# A nanobody against dTDP-4-dehydrorhamnose 3,5-epimerase

The surface this nanobody covers on bacterial dTDP-4-dehydrorhamnose 3,5-epimerase is made mostly of loops, with a few strand and helix residues. It mixes nonpolar side chains, charged groups and exposed backbone.

Target sequence: MQVIDQAIPAVKLVIPKRHGDARGWFSETYRADILAAHGVEDRFIQDNQSFSAQQGTVRGLHFQRHPFAQAKLIRVLAGAILDVAVDLRRDSPTYGRHVAVRLDASDGHQLYVPIGFGHGFCTLEPDTMVAYKVAGGVYSPEHDGNLLWNDPDLGIDWPVTEAEAQLSEKDKVAPRFADLPPLF

Starting binder: QVQLVESGGALVQPGGSLRLSCAASGFTVTEGYMRWYRQAPGKEREWVATIVAKYRFIAYEDSVKGRFTISRDDARNTVYLQMNSLKPEDTAVYYCAKSDTGTSLYGPGTSWGQGTQVTVSS

The two are predicted to dock like this:
């Protein structure tokens, strides 16, 4: 298992080994000991999964406020996504910057998104299934927060315009980055 | 300088097929966000299809899904729109567009072709 710092070093690309033979492959998709050696010491306590029928489905950007702030480890079980993490840590030198990474089922790459980041993705294939582990707070609707996915101040290069995207109504009308209170 | 030249528009009967071409120069089609738009008489320009090489992403507007296919030929630096099972409501000027970002068509890196007329009537 390799762990590679992204342009925002707190965000990590995780590359599990695949042990292959004529039947297919086997992979250890989560190793807490290896992740801890790379500074990922979160205790993952909840697993989530989503299914999106259409390509161009956008989910996000989402976070939870303290004390239910979340870290996530994202992988794709079927299909592909552009996975995005936005730095919301007010004192960070990379505040308002982002990482965008293609994740797909064929390579098995994962993205670690730490506490203090907004998270979202856009599906690149139909019938895309995403699984992610959650650390920190469990799902708490009272602490749920949103950030506008296509805010020009973020400059995220999504593959779709708003007209092309499949979005929830909540994600269409999320707050602008400039209007966020201090969160992290 | 970026240029986009559409061709292949014609008069065709309902149920017919056409293939539109968009020849690009001044950039490579793999570097841009490539789209087809169309504008019927008296209507707003509407999105038809998108191809983004860097994400291996293709999408279609619902009314053309299953009938139209967007593709590219990187060696010829050309984007195509194969249109099958054509209907009178497909009658429009078809435009090729390039942008530098996926989320905006109105930025400084956006370019439009001159359009090619498609007419579907008996």
């Amino acid at each position: 298992m390799q762990v590679i710092d992204q342009a925002i070093p707190a965000v990590k690309l995780v590359i599990p080994k695949r042990h292959g033979d004529a039947r297919g492959w086997f992979s250890e998709t989560y190793r807490a000991d290896i992740l801890a050696a790379h500074g990922v010491e979160d205790r993952f306590i909840q697993d989530n999964q989503s299914f999106s029928a259409q390509q161009g489905t956008v989910r996000g950007l989402h976070f939870q406020r303290h004390p239910f702030a979340q870290a996530k480890l994202i992988r794709v079980l079927a299909g592909a996504i552009l996975d995005v993490a936005v730095d919301l840590r007010r004192d960070s030198p990379t505040y308002g910057r982002h990482v965008a990474v293609r994740l797909d089922a064929s390579d098995g790459h994962q993205l670690y998104v730490p506490i203090g980041f907004g998270h979202g993705f856009c599906t690149l294939e139909p019938d895309t299934m995403v699984a992610y582990k959650v650390a920190g707070g469990v799902y708490s609707p009272e602490h749920d927060g949103n950030l506008l996915w296509n805010d020009p101040d973020l400059g995220i290069d999504w593959p779709v315009t708003e007209a092309e995207a499949q979005l929830s109504e909540k994600d269409k009308v999320a707050p602008r980055f400039a209007d966020l209170p201090p969160l992290f | 300088q970026v240029q986009l030249v559409e061709s292949g528009g014609a008069l065709v009967q309902p149920g017919g097929s056409l293939r539109l071409s968009c020849a690009a120069s001044g950039f490579t089609v793999t570097e841009g966000y490539m789209r087809w738009y169309r504008q019927a008489p008296g209507k707003e320009r509407e999105w038809v299809a998108t191809i983004v090489a860097k994400y291996r992403f293709i999408a279609y507007e619902d009314s053309v899904k299953g009938r139209f296919t967007i593709s590219r030929d990187d060696a010829r630096n050309t984007v195509y729109l194969q249109m099958n099972s054509l209907k009178p409501e497909d009658t429009a000027v078809y435009y090729c567009a390039k942008s530098d970002t996926g989320t905006s068509l109105y930025g400084p890196g956006t370019s439009w072709g001159q359009g090619t007329q498609v007419t579907v009537s008996s």

All structures and binding effects here are computed rather than measured, so they may be mistaken. Each trial mutates the parent, the best design so far. Numbering is sequential along each chain, and CDR1, CDR2 and CDR3 are the binder's variable loops.

## Valine 52 to threonine, arginine 56 to asparagine, threonine 103 to serine, glycine 107 to asparagine

Would you agree that this variant outbinds the starting design? Disagree; it is predicted to bind worse.

In the parent, Arg56 in CDR2 forms a salt bridge with target Asp104, and Thr103 in CDR3 rests against target Trp158. The variant has no reliable modelled placement, and no single mutation can be blamed.

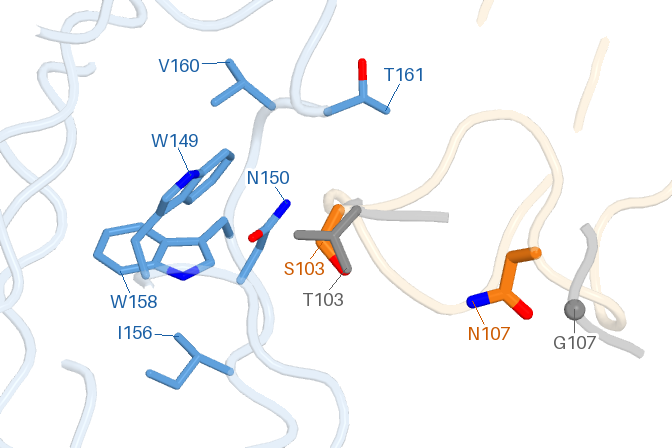
Threonine 103 to serine and glycine 107 to asparagine, with old side chains gray, new ones orange and target residues, including Trp158, blue. Only one of the repeated predictions is pictured each time, with dashes for its possible hydrogen bonds; the text goes by what most predictions agree on, which may be fewer bonds.

## Serine 104 to tyrosine

Does this CDR3 mutation reduce affinity? No, it raises predicted affinity, and the variant becomes the parent.

Ser104 has no stable contact, whereas Tyr104 hydrogen-bonds to the backbone of target Asn150, probably thanks to its longer reach. Binder Thr103 gains bonds to the backbone of target Ile156 and Trp158, although binder Gly102 loses its bond to target Thr161.

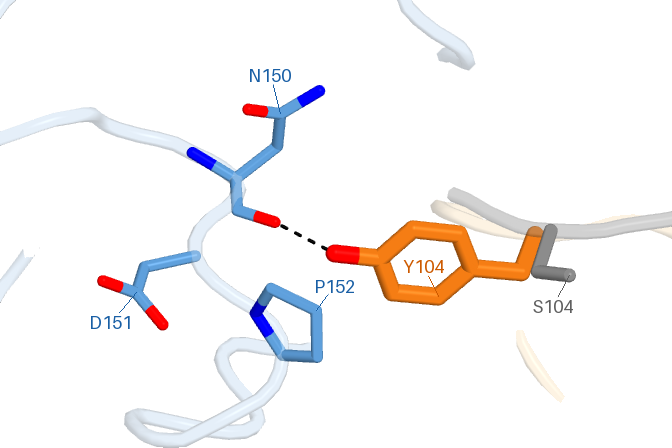
Serine 104 to tyrosine, with target Asn150, Asp151 and Pro152.

## Threonine 103 to isoleucine

Does this variant lose or gain affinity? It is predicted to lose a great deal.

Thr103 hydrogen-bonds to the backbone of target Ile156 and Trp158. Isoleucine lacks its hydroxyl, which may matter in this parent, but there is no dependable pose to check.

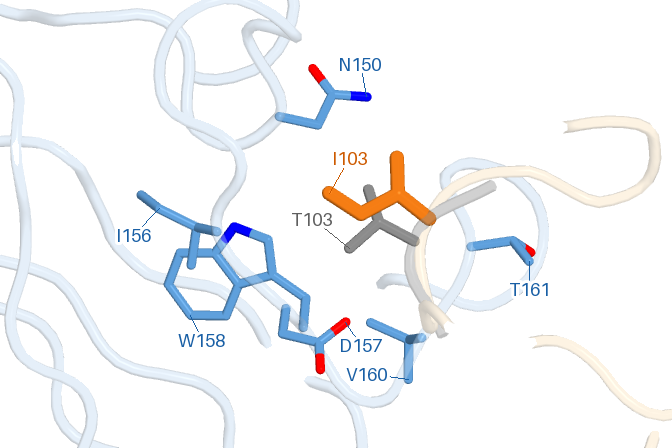
Threonine 103 to isoleucine, with target Ile156 and Trp158.

## Threonine 30 to serine

This CDR1 mutation makes a better binder: agree or disagree? Disagree; modelled binding is weaker.

Neither residue steadily touches the target, so the contacts do not explain the loss.

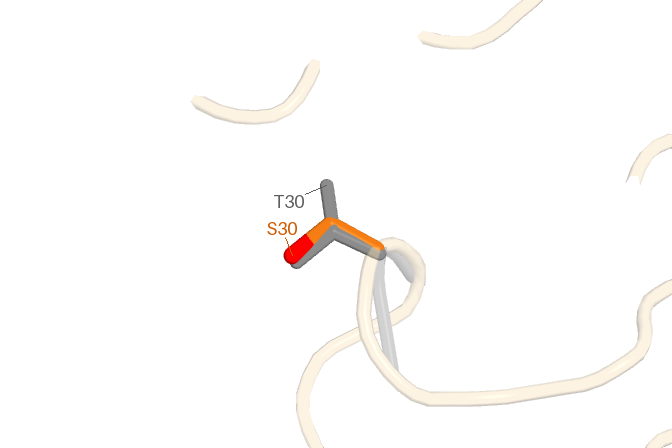
Threonine 30 to serine, with no target residue close enough to draw.

## Tyrosine 104 to asparagine

Does this mutation lower affinity? Yes, predicted affinity falls.

Asn104 appears too short to bond to the backbone of target Asn150. The bonds that binder Thr103 gained alongside tyrosine also disappear, suggesting that Tyr104 helps position CDR3.

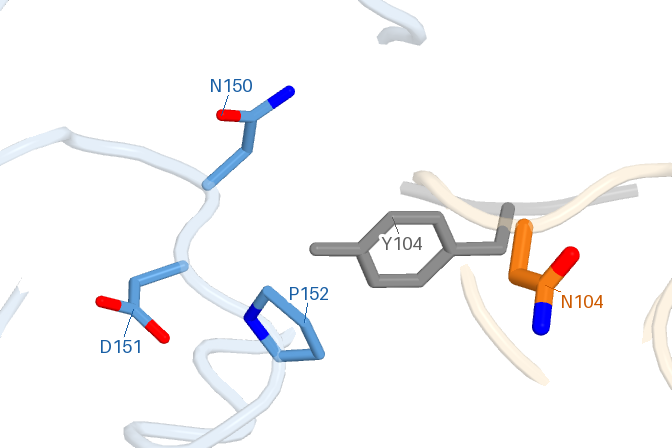
Tyrosine 104 to asparagine, with target Asn150 and Pro152.

## Phenylalanine 57 to asparagine, isoleucine 58 to glutamine, threonine 103 to lysine, tyrosine 104 to threonine

Can you tell whether affinity is lost or gained? The prediction is a large loss.

In the parent's CDR2, Phe57 lies against target Leu124, Pro159 and Val160, a greasy patch likely ill suited to asparagine. The bonding side chains of CDR3 change too, and without a credible pose the effects cannot be separated.

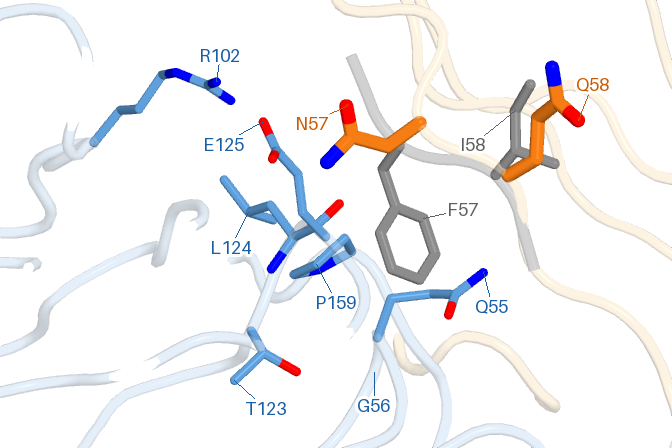
Phenylalanine 57 to asparagine and isoleucine 58 to glutamine, overlaid on the earlier pose, with target Gln55, Leu124 and Pro159.

## Arginine 56 to aspartate

Would you agree that this charge reversal improves on the parent? Disagree; it is predicted to bind far worse.

Arg56 pairs with target Asp104 and lies against target Arg102 despite their like charges. Aspartate gives up that salt bridge and may be too short to pair well with Arg102 instead, though its placement is uncertain.

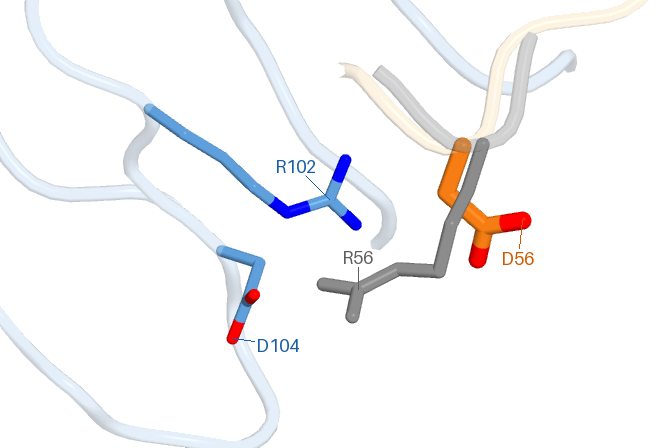
Arginine 56 to aspartate, with target Arg102 and Asp104.

## Phenylalanine 57 to valine

Does this mutation weaken binding? Yes, computed affinity drops sharply.

Phe57 spans target Gln55, Gly56, Leu124, Pro159 and Val160, while the variant finds no convincing pose. Valine is also nonpolar, so the ring's size and shape probably matter.

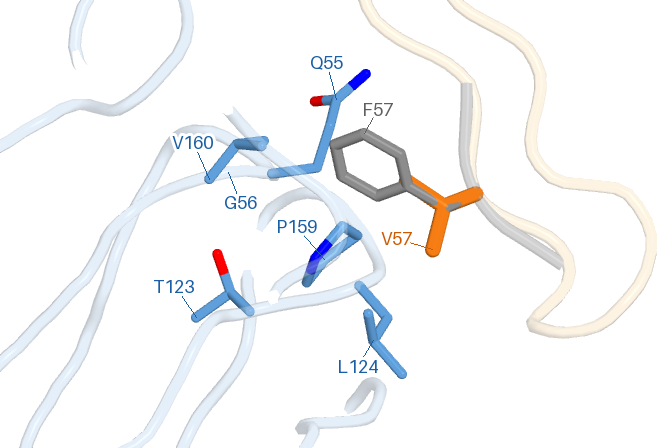
Phenylalanine 57 to valine, overlaid on the earlier pose, with target Leu124, Pro159 and Val160.

## Arginine 35 to phenylalanine, threonine 50 to isoleucine, tyrosine 55 to valine, threonine 103 to asparagine

Is affinity lost or gained here? Much of the predicted affinity is lost.

In the parent, Arg35 and Thr50 hold target Glu164 through a salt bridge and a hydrogen bond, which their nonpolar replacements cannot make. The binder's Tyr55 ring also goes. Any of the mutations could contribute, and no trustworthy complex emerges.

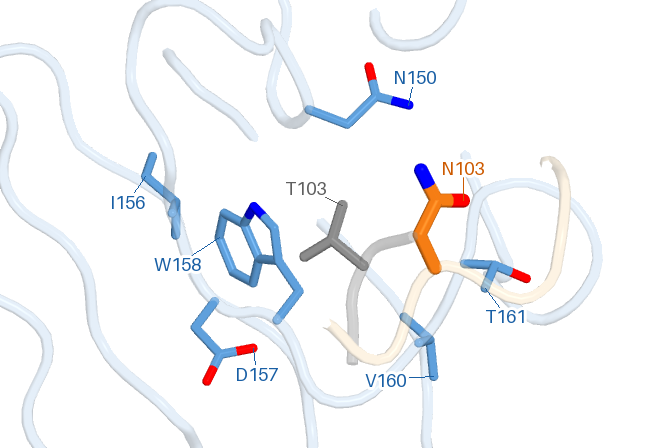
Threonine 103 to asparagine, overlaid on the earlier pose, with target Ile156 and Trp158.

## Tyrosine 55 to tryptophan

This CDR2 variant is the better binder: agree or disagree? Agree; it is predicted to bind better and becomes the parent.

Trp55 keeps tyrosine's packing against target Leu82, Leu124 and Pro159 and its hydrogen bonds with target Arg102 and Asp157. It also presses against Arg102, so the larger ring plausibly covers this patch more fully.

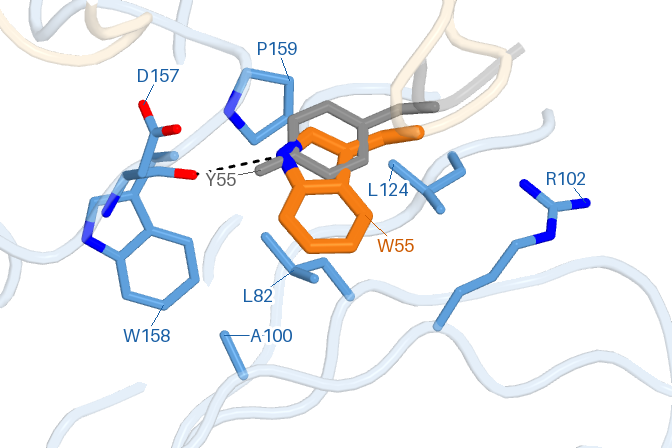
Tyrosine 55 to tryptophan, with target Leu82, Arg102, Leu124 and Pro159.

## Valine 52 to isoleucine, tryptophan 55 to tyrosine, arginine 56 to asparagine, threonine 103 to serine

Do these mutations reduce affinity? Yes, the predicted reduction is large.

They undo the favorable tryptophan and remove the charge that pairs with target Asp104. Both may hurt, but the variant cannot be placed reliably enough to tell.

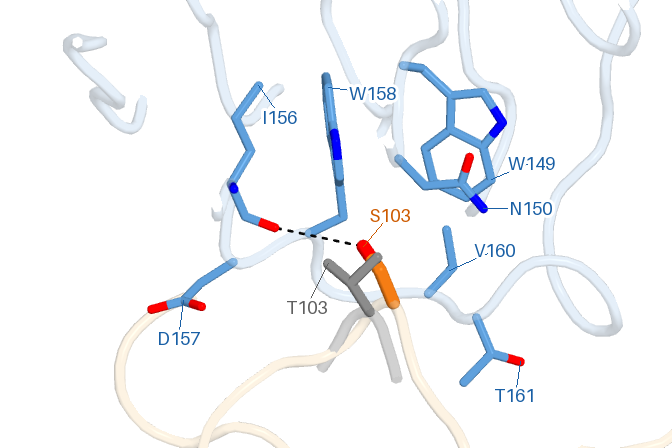
Threonine 103 to serine, with target Asn150, Ile156 and Trp158.

## Threonine 103 to isoleucine, alongside Trp55

Does the present parent lose or gain affinity with this mutation? It loses predicted affinity.

Ile103 still lies against target Asn150 and Trp158, but threonine's bonds to the backbone of target Ile156 and Trp158 vanish. New hydrogen bonds from binder Tyr33 and Gly102 apparently do not compensate.

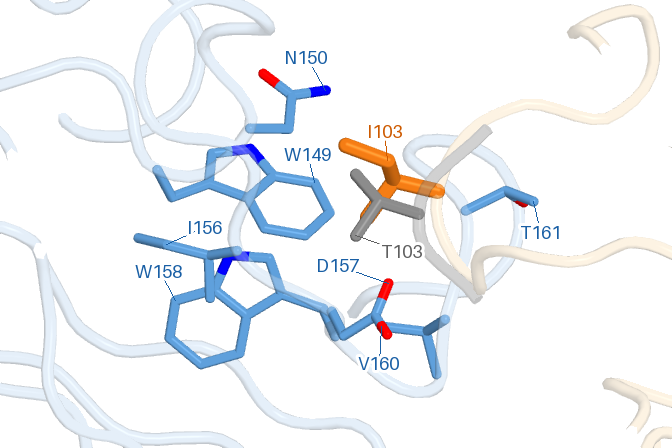
Threonine 103 to isoleucine, with target Asn150, Ile156 and Trp158.

## Tryptophan 55 to tyrosine, aspartate 100 to glutamate, threonine 103 to serine, tyrosine 104 to proline

Would you agree that this variant beats the parent? Disagree; modelled binding is far weaker.

None of the mutated CDR3 residues keeps a stable contact, and binder Tyr55 lacks tryptophan's packing against target Arg102 and Pro159. Proline may distort CDR3, but its effect is not isolated.

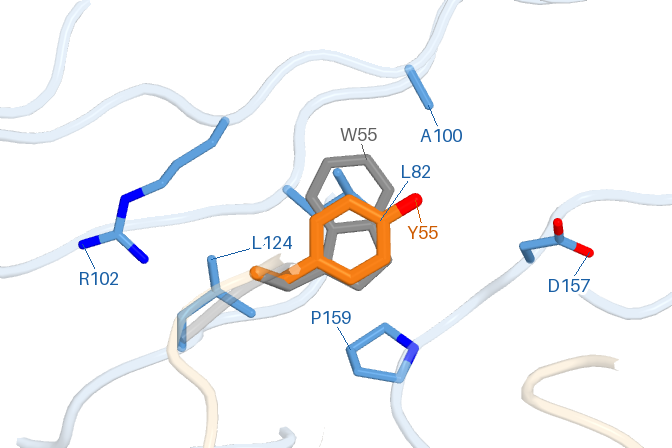
Tryptophan 55 to tyrosine, with target Leu82, Arg102 and Pro159.

## Tyrosine 33 to isoleucine, threonine 101 to leucine, glycine 102 to aspartate, tyrosine 104 to arginine

Do these CDR1 and CDR3 mutations lower affinity? Yes, they are predicted to.

Binder positions 33 and 102 lose their hydrogen bonds to target Asp157. Binder Arg104 still touches target Asn150 and Pro152, but without tyrosine's bond. Together this suggests that packing alone does not replace these polar links.

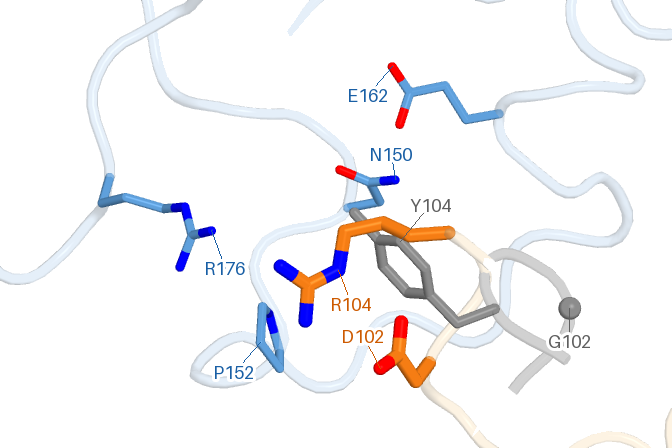
Tyrosine 104 to arginine and glycine 102 to aspartate, with the old binder overlaid on the new pose, beside target Asn150 and Pro152.

## Methionine 34 to isoleucine, tryptophan 55 to tyrosine, threonine 101 to serine, tyrosine 104 to serine

Can you say whether this variant loses or gains affinity? It is expected to lose heavily.

The parent's Met34 and Thr101 make little or no contact, while the other mutations reverse both earlier gains. Those reversals are the likelier cause, though the bound arrangement is unresolved.

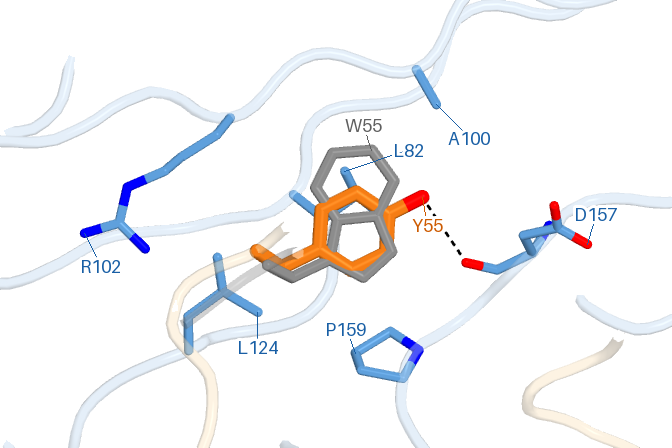
Tryptophan 55 to tyrosine, with target Leu82, Arg102 and Leu124.

## Valine 52 to alanine, arginine 56 to glutamate, threonine 103 to isoleucine, leucine 105 to valine

This variant outbinds the parent: agree or disagree? Agree; predicted binding improves, and all four mutations are kept.

Binder Glu56 turns a like-charge encounter with target Arg102 into a salt bridge, giving up the one with target Asp104. Its extra length over aspartate may allow this pairing. Binder Ile103, unfavorable alone, here keeps both packing and a backbone bond with target Trp158.

Binder Ala52 and Val105 make little or no contact, and Tyr104 loses its hydrogen bond. The new charge pair is a plausible explanation, but no trial isolates it.

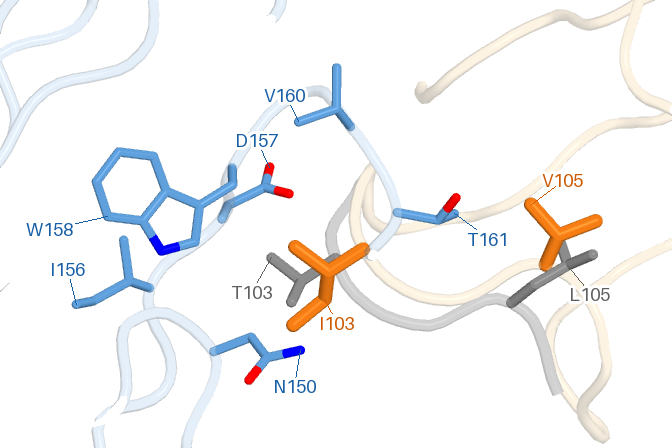
Threonine 103 to isoleucine and leucine 105 to valine, with target Trp158 and Thr161.

## What this target wants from a binder

The best design overall is: QVQLVESGGALVQPGGSLRLSCAASGFTVTEGYMRWYRQAPGKEREWVATIAAKWEFIAYEDSVKGRFTISRDDARNTVYLQMNSLKPEDTAVYYCAKSDTGIYVYGPGTSWGQGTQVTVSS

It carries Ala52, Trp55, Glu56, Ile103, Tyr104 and Val105, and is predicted to bind far better than the start, with a confidently modelled interface.

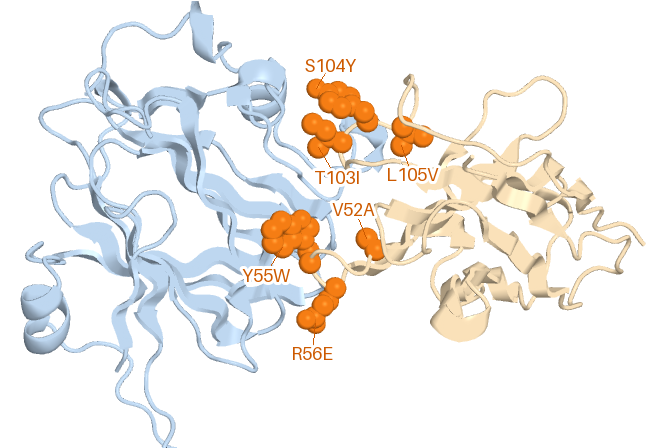
The final complex, with the target pale blue, the binder pale orange and side chains that differ from the start as orange spheres.

The predictions favor large aromatics in CDR2: tryptophan at 55 against target Leu82, Ala100 and Leu124, and phenylalanine at 57 against target Leu124, Pro159 and Val160. Around them they favor complementary charges, with binder Arg35, Lys54 and Glu56 meeting target Glu164, Asp157 and Arg102, respectively.

In CDR3, they favor a backbone bond from position 103 to target Trp158. Threonine beats isoleucine there in direct comparisons, and isoleucine succeeds only with accompanying mutations. Tyrosine is preferred at 104, although its bond to target Asn150 is absent from the final design.

The predictions argue against smaller side chains at binder positions 55, 57 and 104, against aspartate at 56, and, less directly, against removing the polar partners of target Asp157 and Glu164.